An arginine on a strand, with a helical leucine and several loop residues nearby, marks this site on the Acinetobacter tail terminator. The binder is a 92-residue minibinder. Every structure, gain and loss described here is computed rather than measured.

Target: MNNLEEDDLFAVLKEIEARLTPFMQEWGVLKIYTPMNVGATSELSQVTPNIQVNYRRMRKTDEKARGRTVALAPQWEVTVVVRHAASQLDATQAFLLGGVLIKKVIKKLIGWQPKSSNEPLSLLNIDHDISKMCLYVTGIFESKTNVTAD

Starting binder: SDDIVDAYVEKFEEAKEKGKLPMDGLLFEDKDGNELEISGLFVDALSIAENQDENYIDDVEELAELMKDELSPKAFKDAKRLFLKAAKIMKQ

Predicted structure:
């Protein structure tokens, strides 16, 4: 990894993927999707169970040095996806698997400090959504970084 | 082979023999003429065959119906045949 990639405001996305990848086999997670794995728009193309890592938004938290430095808190969505339609997993088992997997994700990410973050990741929120085919359970995590004027 | 289903079955059999499942690259035409990747649903079809005892064919057919409104009529028929052939191979 070169230093230019570590200065990228979105570098934490790849660090999250790298953090979770070693546990995929143990967890039964078949794929981790990122924006760089140009994903299909259809749920039919997703291999499940999977994890999706996406950027959510950037929050400015502070200004320092008479405005020469801004403190930023990028937010990251880490979503566990389980297919429930027309499968041997009934809806109850799909919810249980989704809950187990998101808890495993949270345990690996909270308190861990990516190289591109000034502080360990914190968990902001957990959301879920259910479509006709899949359950989505999303943890929203926040990192910290500063940007200083030239 | 000239038949896309036979080609994909051959690809599936090779991947299975070499321990390289799940596979990807299963492309079928959608209703608008674009390519749609269905390998994710295919994994579920194989799981049905691997883990169920009886009537797995009915469950694979039910799963395949999820594709009916997304694929062209010909692509849907082909994909459904692929699912059924692959499921039967998994049961052998």
């Amino acid at each position: 990894m070169n230093n230019l990639e570590e200065d990228d405001l979105f570098a934490v996305l790849k660090e999250i993927e790298a953090r979770l990848t070693p546990f995929m086999q143990e967890w039964g997670v078949l794929k981790i999707y990122t924006p760089m794995n140009v994903g299909a728009t259809s749920e039919l193309s997703q291999v499940t169970p999977n994890i999706q890592v996406n950027y959510r938004r950037m929050r400015k938290t502070d200004e320092k040095a008479r405005g020469r430095t801004v403190a930023l808190a990028p937010q990251w969505e880490v979503t566990v996806v389980v297919r429930h339609a027309a499968s041997q997993l009934d809806a109850t088992q799909a919810f249980l698997l989704g809950g187990v997997l998101i808890k495993k994700v949270i345990k690996k990410l909270i308190g861990w400090q990516p190289k591109s973050s000034n502080e360990p990741l914190s968990l902001l929120n957990i959301d879920h959504d259910i479509s006709k085919m899949c359950l989505y359970v999303t943890g929203i995590f926040e990192s910290k970084t500063n940007v200083t004027a030239d | 082979s000239d038949d896309i289903v036979d080609a994909y079955v051959e690809k599936f059999e090779e991947a299975k023999e070499k321990g390289k499942l799940p596979m990807d690259g299963l492309l079928f035409e959608d209703k608008d003429g674009n390519e749609l990747e269905i390998s994710g649903l295919f994994v579920d079809a194989l799981s049905i065959a691997e883990n169920q005892d009886e009537n797995y064919i009915d469950d694979v057919e039910e799963l395949a119906e999820l594709m009916k409104d997304e694929l062209s009529p010909k692509a849907f028929k082909d994909a459904k045949r692929l699912f059924l052939k692959a499921a039967k191979i998994m049961k052998q």

At the start, binder D44 forms a salt bridge with that arginine, R83, while binder I38, L41, M67 and E70 surround the leucine, L44. Each trial mutates the working design, meaning the best binder so far.

Trial 1 combines E37V and L63V. Binder E37 shares a backbone hydrogen bond with target S45, and L63 rests against target A86. Compared with the starting binder, the variant shows a predicted loss of affinity. No reliable bound structure emerges, so the cause stays open.

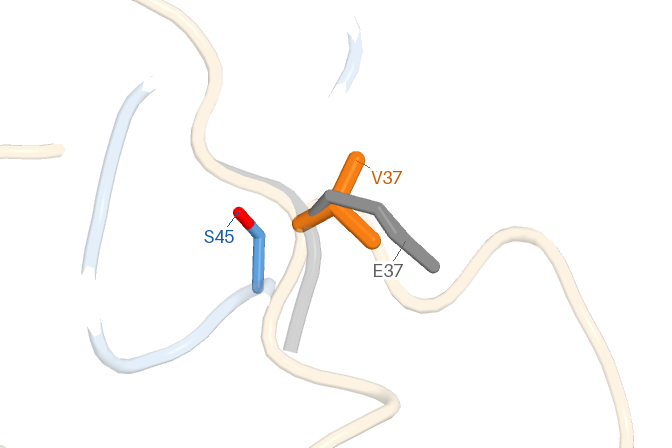
E37V beside target S45, with the old side chain gray, the new one orange and the target blue. Here and below, any dashes link polar atoms that lie close in one sampled model; the text goes by what most predictions agree on, which may be fewer bonds.

Trial 2 makes G40A and Q52Y. Binder G40, in helix 2, bonds backbone to backbone with target L44, while Q52 grazes target Q88. The model suggests that the pair hinders recognition, and it cannot place the binder with confidence. Even a methyl group may crowd such a close backbone approach, though Q52Y could contribute.

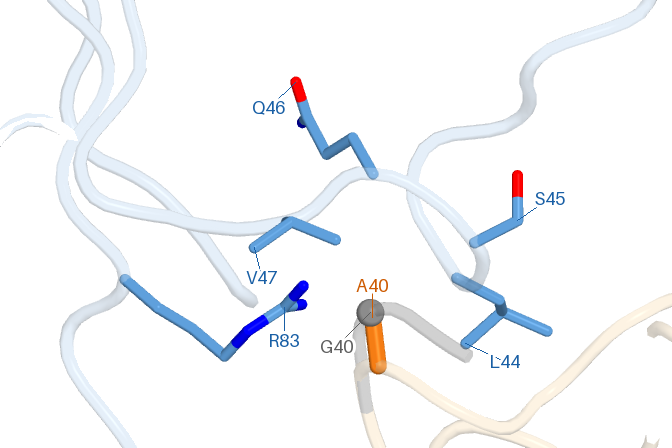
G40A with target L44, S45, V47 and R83.

Trial 3 brings E37D, S47N and I48H. Binder E37 has its backbone bond to target S45, S47 has no regular partner, and I48 brushes target A86. When these are modeled, the complex is stabilized, and this becomes the working design. D37 keeps the bond and also leans on S45, N47 grazes target L30, and H48 makes no lasting contact. Binder D44 gains hydrogen bonds to target T48 and contact with V47, so helix 2 may be better seated. No single mutation can take the credit.

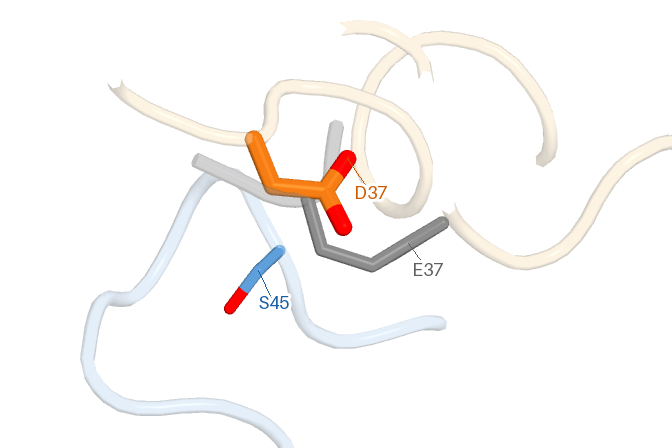
E37D next to target S45.

Trial 4 pairs Y8F with G40Q. Binder Y8 has no persistent target contact, and G40 bonds to the backbone of target L44. The variant is predicted to stick far worse than the working design, with no dependable placement. Crowding at position 40 is again a plausible reason.

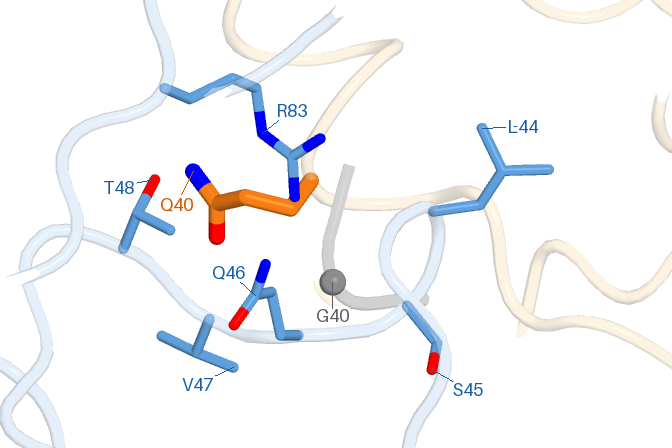
G40Q with target L44, S45, T48 and R83.

Trial 5 makes L36M, L66E and D69Y. Binder L36 touches target L44, L66 touches target M133, and D69 forms a salt bridge with target K132. Against the working design, computed affinity falls. M36 keeps its contact, and E66 takes over the salt bridge while still meeting M133. Y69 only skims K132, and binder M67 leaves L44. Moving the charge into a hydrophobic position may be a poor trade.

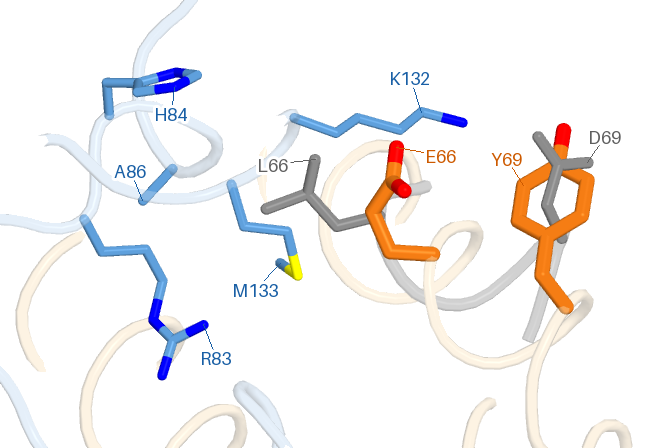
L66E and D69Y with target A86, K132 and M133.

Trial 6 introduces V43I and L63M. Binder V43 lies against target V47, and L63 lightly touches target R83 and A85. The model suggests enhanced recognition, so both carry forward. I43 stays on V47, binder P22 joins it there, and M63 only grazes R83. Fuller packing around V47 may explain the gain.

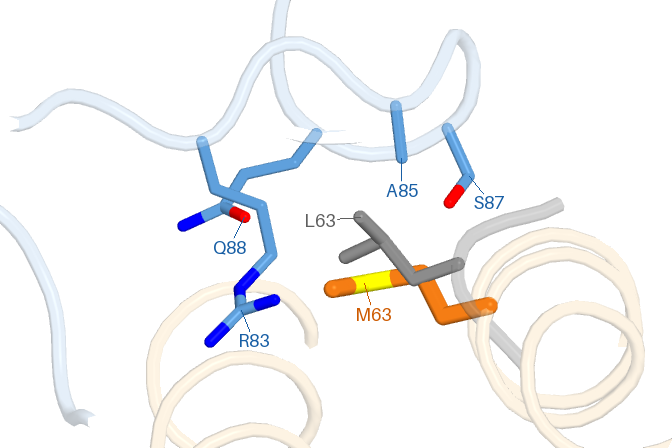
L63M among target R83, A85, S87 and Q88.

Trial 7 makes E62D and M63D in helix 3. Both old residues make only glancing contacts, E62 with target A86 and S87, and M63 with target R83. The modeled complex is greatly stabilized, and this becomes the working design. D62 remains peripheral, but D63 hydrogen bonds to the backbone and side chain of S87 and to target Q88. Binder D44 adds a backbone hydrogen bond to Q88 and L66 reaches A86, although two packing contacts lapse elsewhere. A short acceptor seems well suited to this loop's donors, making D63 the likelier contributor.

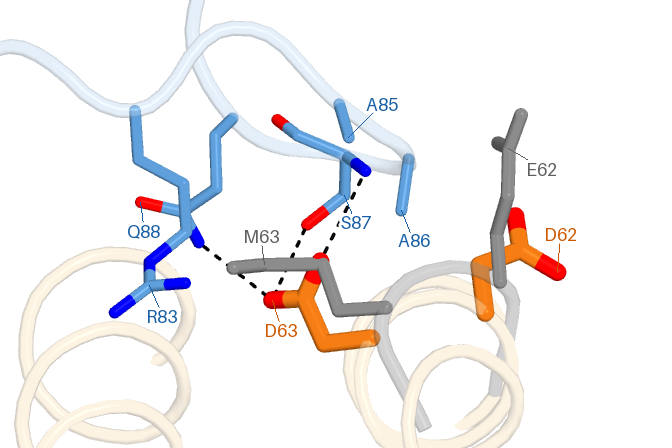
M63D and E62D with target R83, A86, S87 and Q88.

Trial 8 tries D44E and D62L. Binder D44 engages target V47, T48, R83 and Q88, while D62 brushes target A86 and S87. The variant is expected to stick far worse than the working design. E44 retains the salt bridge and T48 bonds but loses V47 and Q88. L62 settles against S87, and binder D63 lets go of Q88. The extra methylene may distort the network despite preserving charge.

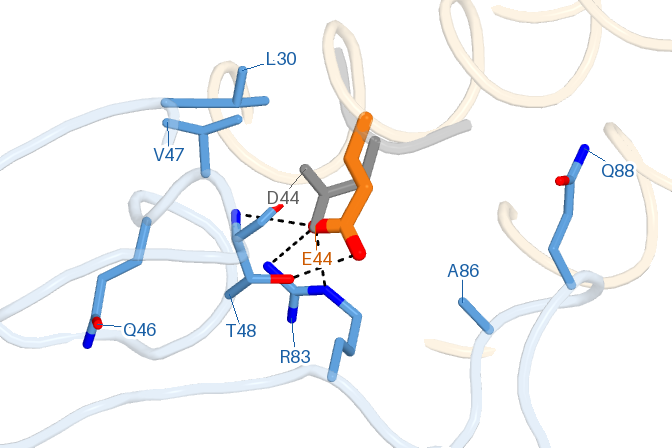
D44E with target V47, T48, R83 and Q88.

Trial 9 combines D59N and L66F. Binder D59 contacts target S87, and L66 covers target A85, A86 and M133. Relative to the working design, there is a large predicted loss of affinity. F66 keeps those partners, N59 draws back from S87, and binder D44 and D63 both lose their hydrogen bonds to target Q88. The bulkier ring may shift the fit, and packing gained elsewhere apparently cannot compensate.

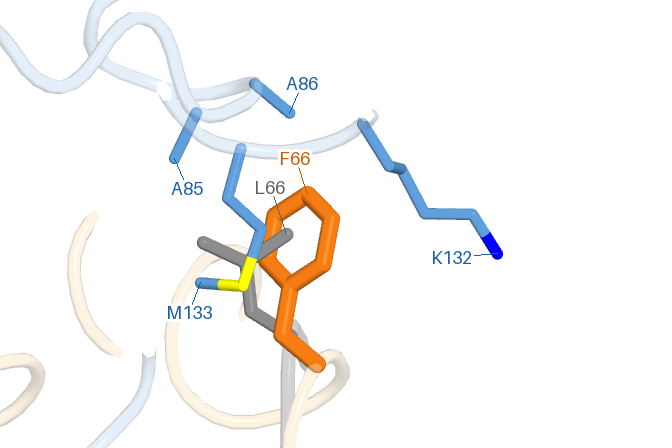
L66F with target A85, A86, K132 and M133.

Trial 10 makes S39V and G40Y. Binder S39 skims target L44, to which G40 is hydrogen bonded. The model suggests that recognition is severely hindered, and it finds no convincing arrangement. Alanine, glutamine and tyrosine at position 40 all accompany losses, consistent with a lack of room, though none is tested alone.

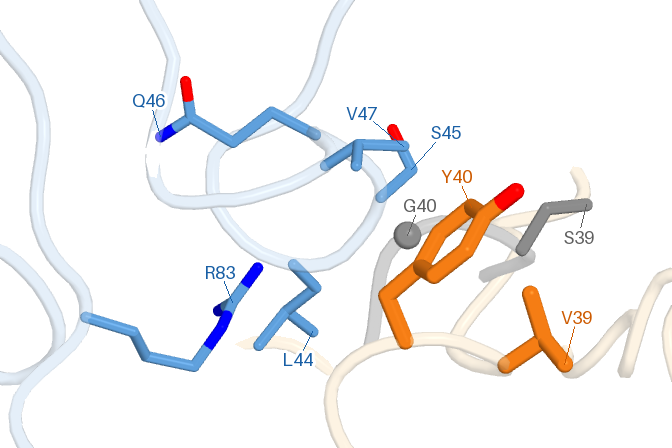
G40Y and S39V with target L44, S45, V47 and R83.

Trial 11 brings D37G, L41Y and D63P. Binder D37 pairs with target S45, L41 contacts target L44 and R83, and D63 bonds to target S87 and Q88. The modeled complex is strongly destabilized and its geometry is uncertain. Any of them could be responsible: glycine loosens strands, tyrosine needs more space, and proline disrupts helices and removes the carboxylate.

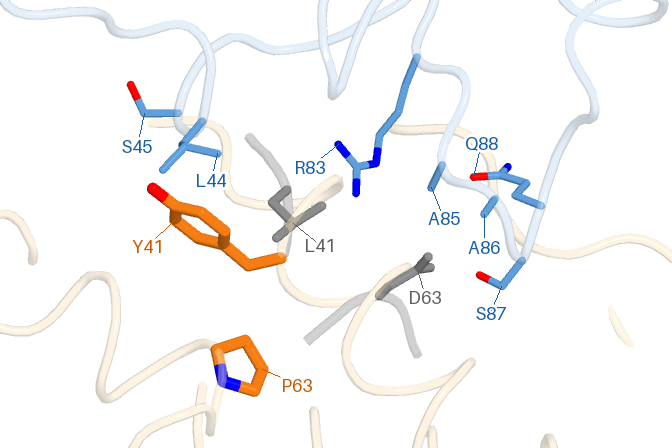
L41Y and D63P with target L44, R83, S87 and Q88.

Trial 12 pairs P22N with D44K. Binder P22 sits against target L30 and V47, and D44 links target T48 and R83. This binder is predicted to stick far worse than the working design, and no trustworthy complex results. Lysine probably replaces attraction to R83 with repulsion.

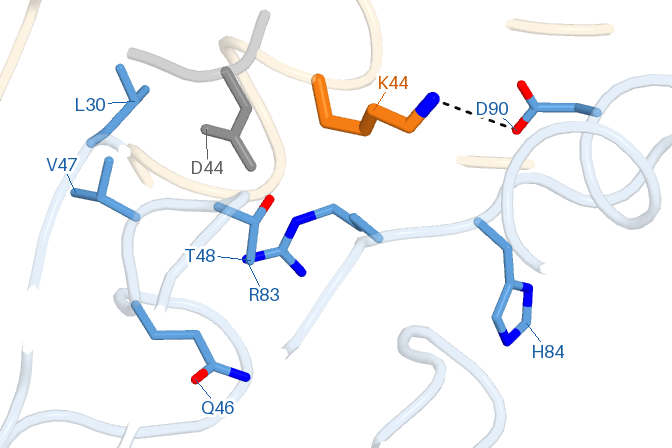
D44K with target L30, V47, T48 and R83.

Trial 13 combines D44K with D62N, changing the binder's partner for target R83 and its light contact with target A86 and S87. Computed affinity drops far below that of the working design, again without a settled structure. Seeing this with a different companion mutation points toward the charge reversal.

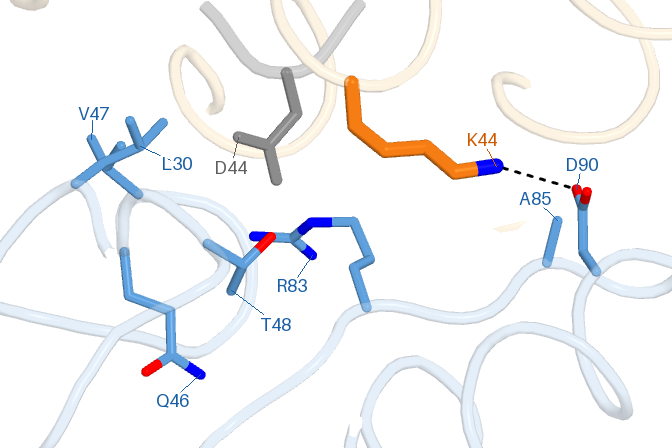
D44K with target T48, R83, A85 and D90.

Trial 14 makes L36Q, D37F and D63N. Binder L36 grazes target S42 and L44, D37 pairs with target S45, and D63 bonds to target S87 and Q88. The model suggests much poorer recognition. Q36 remains marginal and F37 keeps the backbone bond, but N63 loses the loop hydrogen bonds. Binder P22 also leaves target V47, and M67 leaves L44. Since asparagine is about the size of aspartate, position 63 may need the charge or both acceptor oxygens.

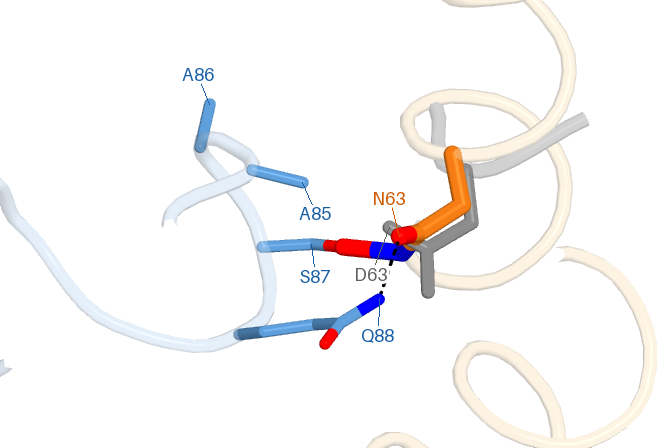
D63N with target A85, A86, S87 and Q88.

Trial 15 introduces I38Y, D44Q and D63H. Binder I38 rests on target L44, while the two aspartates bond to target T48, R83, S87 and Q88 between them. In the model, the complex is heavily destabilized. There are no reliable contacts to inspect, but removing both carboxylates is a likely cause.

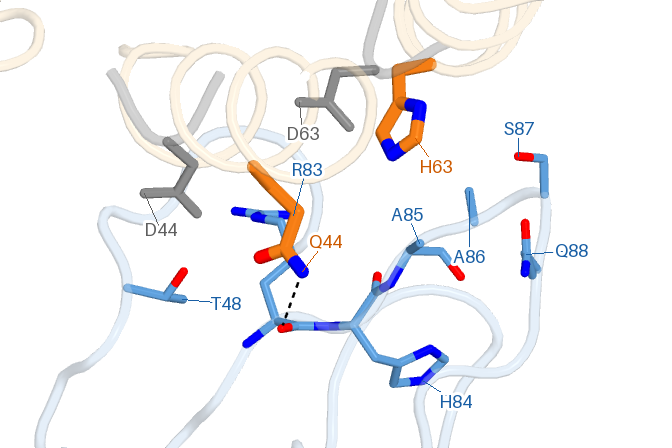
D44Q and D63H with target T48, R83, S87 and Q88.

Trial 16 makes S39V, A45L and H48T along helix 2. Binder S39 and A45 brush target L44 and Q88 respectively, and H48 now lies against target S87. The variant is expected to stick far worse than the working design and cannot be placed confidently. Leucine might crowd Q88, but that is conjecture.

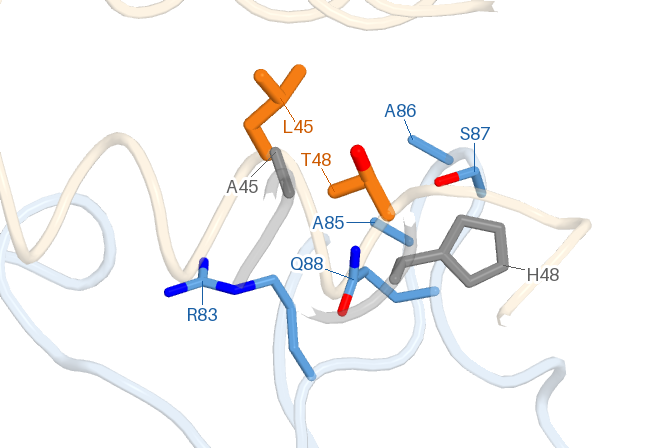
H48T and A45L laid onto the working design's pose, with target R83, S87 and Q88.

The best design overall comes from trial 7. It carries E37D, V43I, S47N, I48H, E62D and L63D relative to the start, and is predicted to bind far better, with a confidently modeled interface.

Final binder: SDDIVDAYVEKFEEAKEKGKLPMDGLLFEDKDGNELDISGLFIDALNHAENQDENYIDDVEDDAELMKDELSPKAFKDAKRLFLKAAKIMKQ

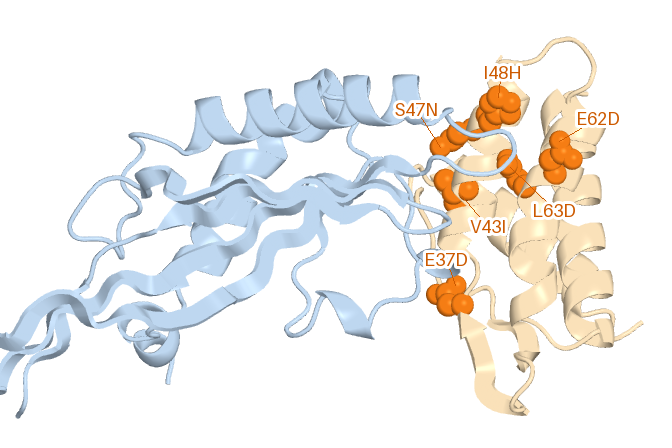
The final complex, with the target pale blue, the binder pale orange and the changed side chains as orange spheres.

The predictions favor two short acidic side chains on the binder: D44 to meet target R83 and T48, and D63 to meet target S87 and Q88. Binder D37, G40 and L41 supply backbone hydrogen bonds to target L44 and S45, with glycine apparently allowing the close approach. Mostly hydrophobic packing completes the interface. Binder I38, L41, M67 and E70 surround target L44, binder P22 and I43 cover target V47, and binder L66 lies across target A85, A86 and M133.

Because mutations come in groups, advice on any one position is an inference. Still, the predictions favor avoiding any side chain at binder position 40, a longer, neutral or positive residue at 44, replacement of the aspartate at 63, and a charged or aromatic residue at 66.